# Mutating a minibinder against a ferredoxin domain

The surface covered by this binder combined exposed hydrophobic side chains on two strands, a short helical stretch and neighboring loops, with basic residues alongside. It belonged to a (2Fe-2S) ferredoxin domain-containing protein from Nitrobacteraceae.

Target sequence: MVSPSVVIARPRRASPVLVCKKCLSRVADGKALRKALKAELKRRGAAQHIKPPRLVQTGCLGICPKRAAVIAGATTLSRGEFLLAADAEAAIAAAGMLMPDR

Starting 65-residue minibinder: SPTYQVTVNGIKITFDKKEDAAAFAQGALQLGLPIEIKVVNGSKKEEEEFKDLVLRDLGLLEDDN

Computed backbone of the complex, before any changes:
């Protein structure tokens, strides 16, 4: 029996990062928060030599904080976790948690 | 118009675009997570097309086209 080598295959693009559309609209400067999050995801994608995940606005994720955007990805949802960011600085930190350095 | 739902770990996520929903579903499946998919306010044809889109990219290693 010929045993082929194991091949590691990876998607060309990381799974989308999700942000609740409604929660984002409640944040004082949601446009800046969204821009900072998207920019940091792009920066980290370039640094890691992958296409950055798309930032997708979704419906309610089941948690509705008054003054924070709810951000998630497949890995955080696999743990039942949500990332809450009240401003652009927190959104940048959230991007780091979604795309950690190696 | 139709909306696309992917449920992961009991969390229902609603997408306006089927391509975004499919990309997320595929990422979840690649992590070994069970998912449910559904099309809300869509025809049976639209639901089958969404299912096909999700499953087509699971054969990414077969996509030599």
């Amino acid at each position: 029996m010929v045993s082929p080598s194991v091949v590691i295959a990876r998607p060309r693009r990381a799974s989308p990062v999700l942000v609740c559309k409604k929660c984002l609209s409640r944040v004082a400067d949601g446009k800046a928060l969204r821009k900072a999050l998207k920019a940091e995801l792009k920066r980290r994608g370039a640094a890691q030599h992958i296409k950055p995940p798309r930032l997708v606005q979704t419906g309610c994720l089941g948690i509705c904080p008054k003054r924070a955007a709810v951000i998630a990805g497949a890995t955080t949802l696999s743990r039942g976790e949500f990332l809450l960011a009240a401003d652009a600085e927190a959104a940048i930190a959230a991007a780091g948690m979604l795309m950690p350095d190696r | 118009s139709p909306t696309y739902q992917v449920t992961v770990n009991g969390i229902k996520i609603t997408f306006d675009k089927k391509e975004d929903a499919a990309a997320f579903a595929q990422g979840a499946l690649q992590l070994g997570l069970p998912i449910e998919i559904k099309v809300v306010n869509g025809s049976k044809k639209e639901e089958e097309e969404f299912k096909d889109l999700v499953l087509r990219d699971l054969g990414l290693l077969e996509d030599d086209n």

At the start, the binder's second strand laid Ile13 and Phe15 against target Leu18 and Thr58. Its first helix set Phe24 among target Pro16, Leu18, Ala74 and Leu77, and binder Asp16 and Asp20 formed salt bridges with target Lys21 and Arg54, respectively. All structures and binding effects here were computed, so they are plausible estimates rather than measurements.

## Trial 1: A23L and G27H

On the binder's first helix, Ala23 rested on target Pro16, while Gly27 grazed target Ser15 and Ala74. The predicted verdict on A23L with G27H was greatly improved binding, and this became the current lead.

Leu23 added target Arg13. His27 lay against target Pro11, Ala14 and Ser15 and hydrogen-bonded to the backbone of Arg13 and Ser15, while binder Gln26 and Gln30 also reached Pro11. The larger side chains probably filled space along this loop, though their contributions could not be separated.

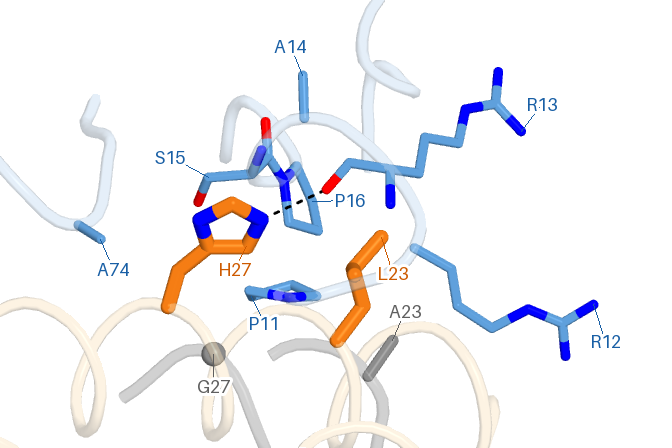
G27H and A23L beside target Pro11 through Pro16, with old side chains gray, new ones orange and target residues blue. Only one of the repeated predictions is pictured each time, with dashes for its possible hydrogen bonds; some don't hold up in repeat predictions, and the text doesn't count them.

## Trial 2: H27N and D63I

H27N replaced the binder's new loop-contacting histidine, and D63I changed a tail residue with no steady partner. Bearing both, the binder was predicted to bind far less strongly. No reliable pose emerged, so the contacts could not show which mutation mattered.

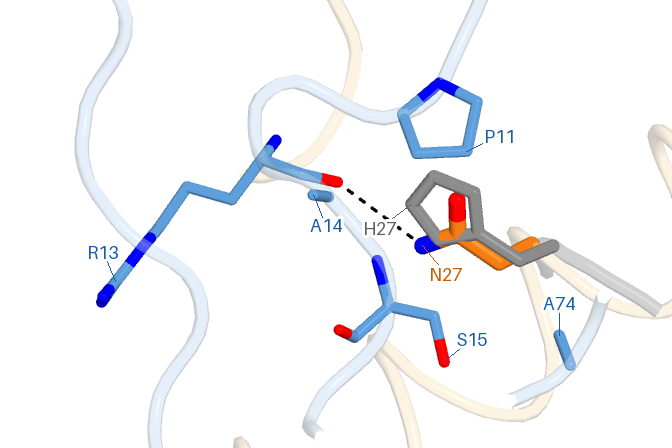
H27N near target Pro11, Arg13, Ala14 and Ser15.

## Trial 3: I13F and D20L

Binder Ile13 sat against target Leu18, Thr58 and Leu61, and Asp20 against target Arg54 and Val56. The design carrying I13F and D20L fell far below the current lead in predicted binding. Its placement was uncertain, but leucine could not have kept the salt bridge, and phenylalanine may have crowded the strand interface.

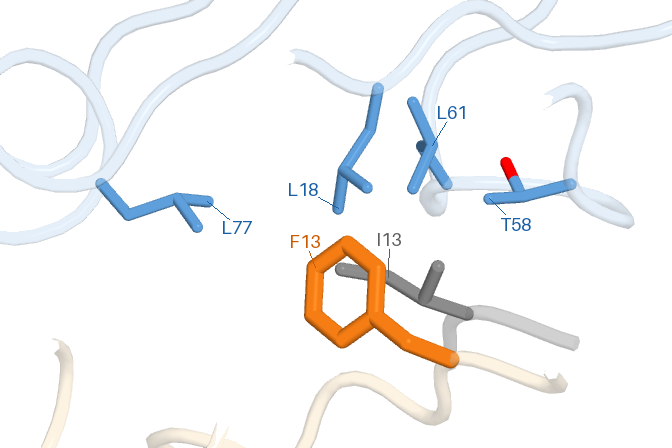
I13F among target Leu18, Thr58, Leu61 and Leu77.

## Trial 4: L23V and D57G

Binder Leu23 touched target Arg13 and Pro16, while Asp57, in a binder loop, paired with target Arg12. For L23V with D57G, the prediction was poorer binding. Val23 kept both partners, but Gly57 lost the salt bridge, and binder Phe15 left target Thr58. Either valine's shorter reach or the missing charge could have contributed.

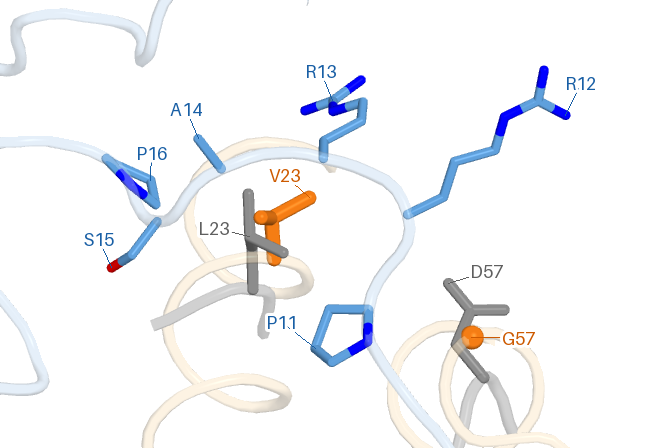
L23V and D57G along target Pro11 through Pro16.

## Trial 5: L23D and H27N

L23D and H27N altered both binder residues that gripped the target loop around Arg13. With these substitutions, modelled binding was much weaker, and no pose was trustworthy. Putting a carboxylate against target Pro16 while removing the histidine ring plausibly undermined packing.

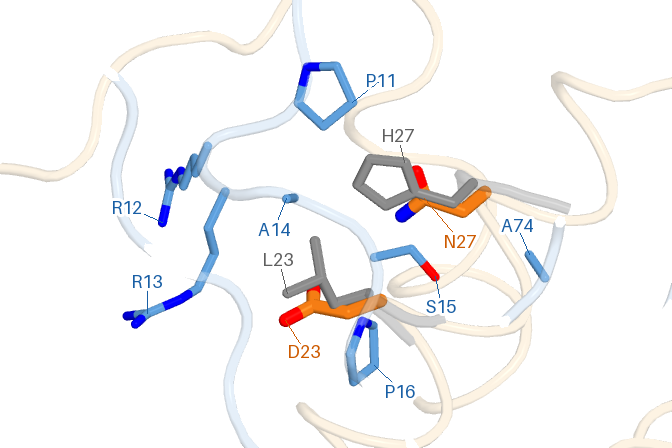
H27N and L23D beside target Pro11 through Pro16.

## Trial 6: D20A and L23I

D20A removed the binder's acid facing target Arg54, and L23I reshaped the side chain on target Arg13 and Pro16. This variant was predicted to trail the current lead by a wide margin. It could not be placed reliably, leaving the lost charge and isoleucine's branching near the helix backbone as possible causes.

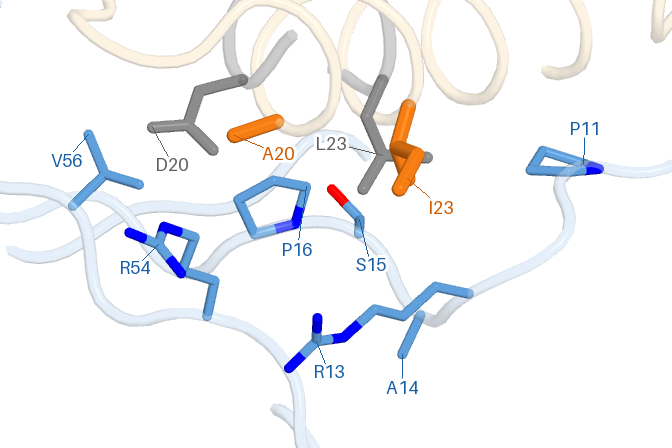
L23I and D20A with target Arg13, Pro16, Arg54 and Val56.

## Trial 7: E19D and L53E

Neither Glu19 on the binder's first helix nor Leu53 on its second made steady target contact. The computed result for E19D with L53E was improved binding, and both were carried forward.

The new residues also stayed off the target, and binder Asp57 lost its bridge to target Arg12, so the contacts did not explain the gain. Extra negative charge may have suited this arginine-rich surface.

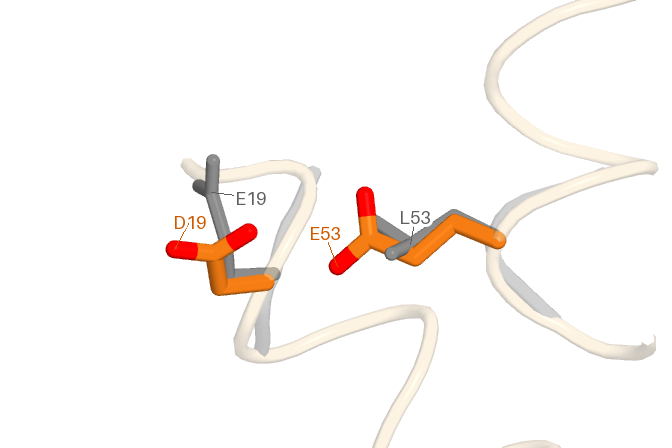
L53E and E19D, with no target residue close enough to draw.

## Trial 8: I11S and L33V

Ile11, on the binder's second strand, touched target Leu61 and Phe82, and binder loop residue Leu33 met target Ser78. Bearing I11S and L33V, the binder was expected to bind less strongly.

Val33 kept its partner, but Ser11 only skimmed the hydrophobic patch, and the backbone hydrogen bond from binder Thr14 to target Gly59 disappeared. Despite new contacts around target Leu77, the strand seemed less well seated.

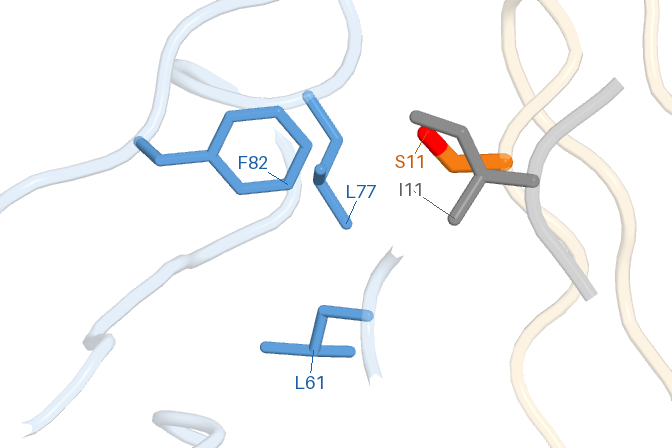
I11S facing target Leu61, Leu77 and Phe82.

## Trial 9: I11W and Q30Y

I11W enlarged that same strand residue, and Q30Y replaced a binder glutamine resting on target Pro11. The resulting design underperformed the current lead in predicted binding. Tyr30 added target Arg10, but Trp11 kept only target Phe82. As with serine, losing close contact with target Leu61 may have mattered.

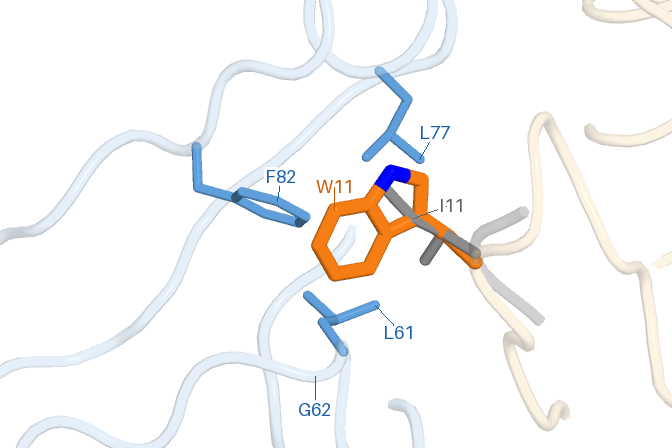
I11W near target Leu61, Gly62, Leu77 and Phe82.

## Trial 10: L23V and N65H

L23V again shortened the residue on target Arg13 and Pro16, while N65H changed the binder's last residue, which lacked steady contacts. The prediction came out as poorer binding.

Val23 kept its partners and His65 found none, but the binder's second strand lost contacts with target Thr58 and Gly59. Both valine designs had now lost the Phe15 contact with target Thr58, suggesting that leucine helped position the whole binder.

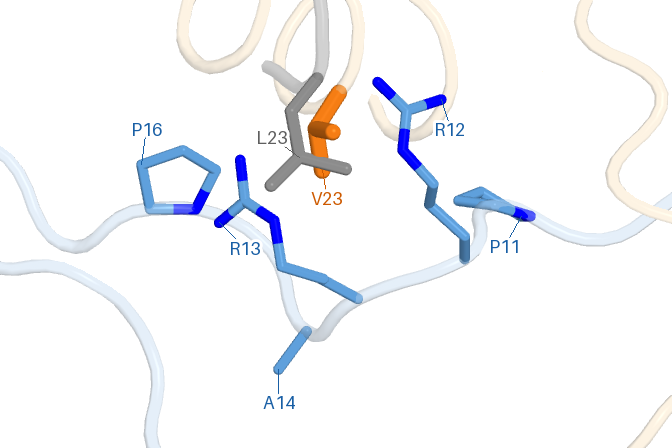
L23V beside target Arg13 and Pro16.

## Trial 11: D20N and L58Y

D20N neutralized the binder's partner for target Arg54, and L58Y enlarged a loop residue lying on target Ala9 and Arg10. So substituted, the binder was modelled as binding less strongly.

Asn20 still hydrogen-bonded to Arg54, binder Asp19 took over the salt bridge, and Tyr58 added target Pro11. A neighboring acid apparently could not replace Asp20, although tyrosine may have carried its own cost.

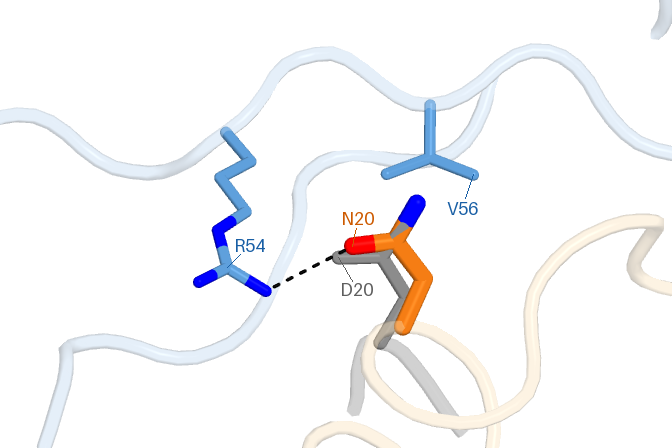
D20N with target Arg54 and Val56.

## Trial 12: D20M and F24W

D20M removed the same acid, while F24W enlarged the binder ring nestled among target Pro16, Leu18, Ala74 and Leu77. This design ranked far behind the current lead in predicted binding. No dependable pose emerged; tryptophan may have overfilled the site, compounding the lost salt bridge.

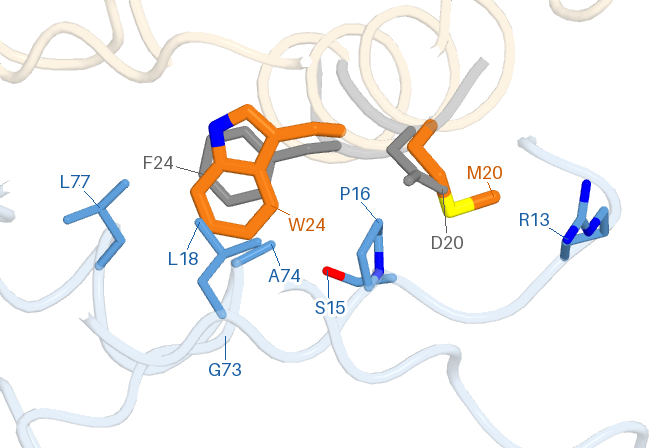
F24W and D20M with target Pro16, Leu18, Ala74 and Leu77.

## Trial 13: K12P and E46D

Lys12, on the binder's second strand, brushed target Cys60, and Glu46, on its second helix, had no steady partner. The predicted outcome of K12P with E46D was improved binding, making this the current lead.

Neither gained contacts, and binder Leu58 slipped off target Ala9, leaving the improvement unexplained. Proline might have stiffened the backbone, or removing lysine might have eased repulsion from the basic target.

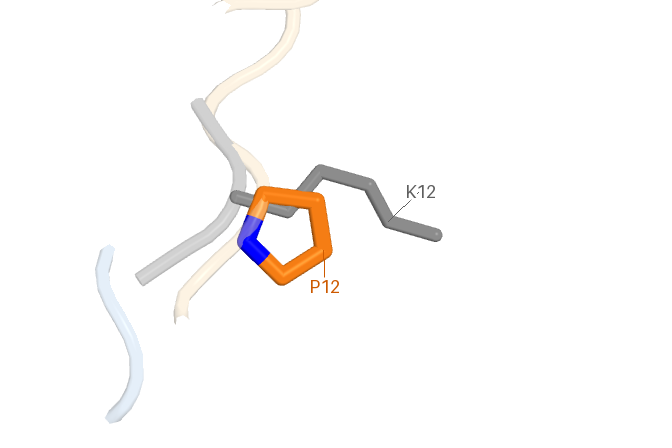
K12P, with no target residue near enough to draw.

## Trial 14: Q26A and H27N

Binder Gln26 leaned on target Pro11, next to His27 and its hydrogen bonds to the loop. Carrying Q26A and H27N, the binder was predicted to hold the target less tightly.

Asn27 preserved both hydrogen bonds but lost target Ala14, and Ala26 scarcely reached Pro11. This suggested that the loop needed packing as well as polar partners.

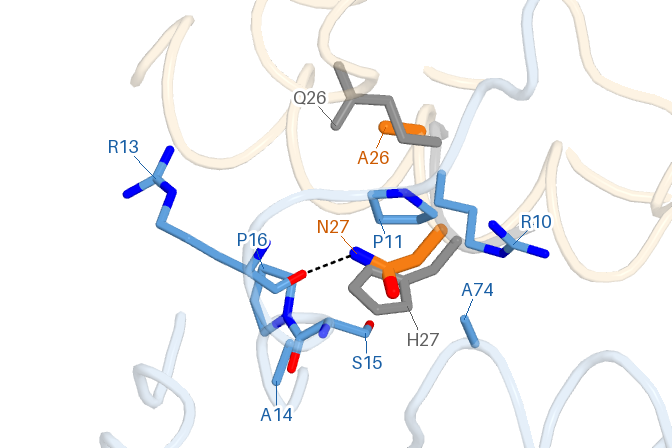
H27N and Q26A against target Pro11, Arg13, Ala14 and Ser15.

## Trial 15: Q30L and K38R

Binder Gln30 touched target Pro11, while Lys38, on the binder's third strand, made no steady contact. The design with Q30L and K38R roughly matched the current lead in predicted binding and was not kept. Leu30 still met Pro11 and Arg38 found no partner, so the glutamine's amide seemed dispensable.

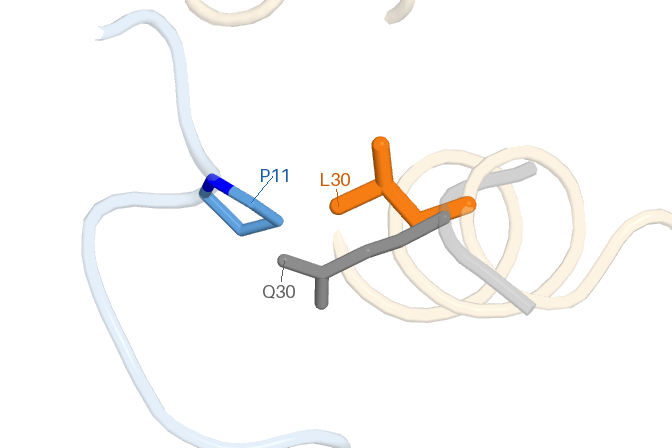
Q30L beside target Pro11.

## Trial 16: F50M and L58A

Phe50, on the binder's second helix, had no steady target contact, and binder Leu58 now only grazed target Arg10. The computed verdict on F50M with L58A was much poorer binding. Met50 stayed off the target and Ala58 just brushed target Ala9, so the contacts explained little. The larger residues may have supported the binder's own fold.

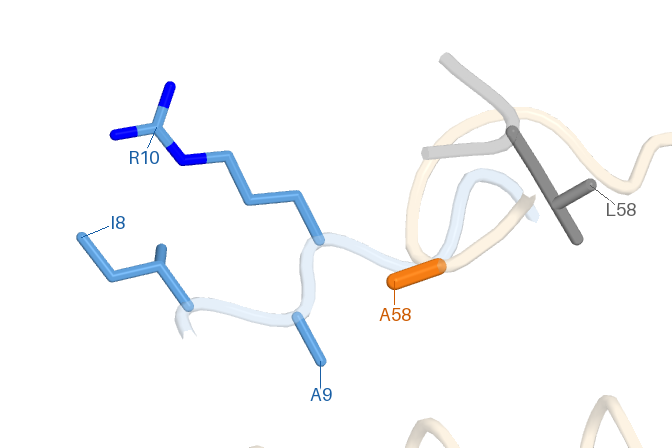
L58A near target Ile8, Ala9 and Arg10, with the old binder laid onto the new pose.

## The final design and what this target wants

The best design came from trial 13. It carried A23L, G27H, E19D, L53E, K12P and E46D, and was predicted to bind far better than the start, with a confidently modelled interface.

Final sequence: SPTYQVTVNGIPITFDKKDDAALFAQHALQLGLPIEIKVVNGSKKDEEEFKDEVLRDLGLLEDDN

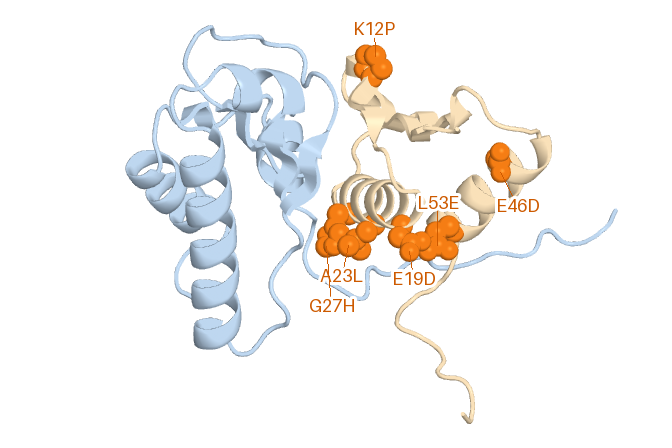
The final complex, with the target pale blue, the binder pale orange and side chains that differ from the start as orange spheres.

The predictions favored a hydrophobic center of binder Ile11, Ile13, Phe15 and Phe24 over the patch around target Leu18 and Leu61, with binder Thr14 bonded to the backbone of target Gly59. Against the target loop from Pro11 to Pro16, they favored leucine at binder position 23 and histidine at 27, which combined packing with hydrogen bonds. Acids at 16 and 20 matched target Lys21 and Arg54, while position 30 accepted glutamine or leucine. A more negative binder may also have helped.

Because mutations came in pairs, individual blame remained an inference. Still, the predictions argued against neutralizing binder Asp20, replacing Leu23 or His27, making position 11 tiny or bulky, enlarging 13 or 24, and trimming Phe50 and Leu58 together.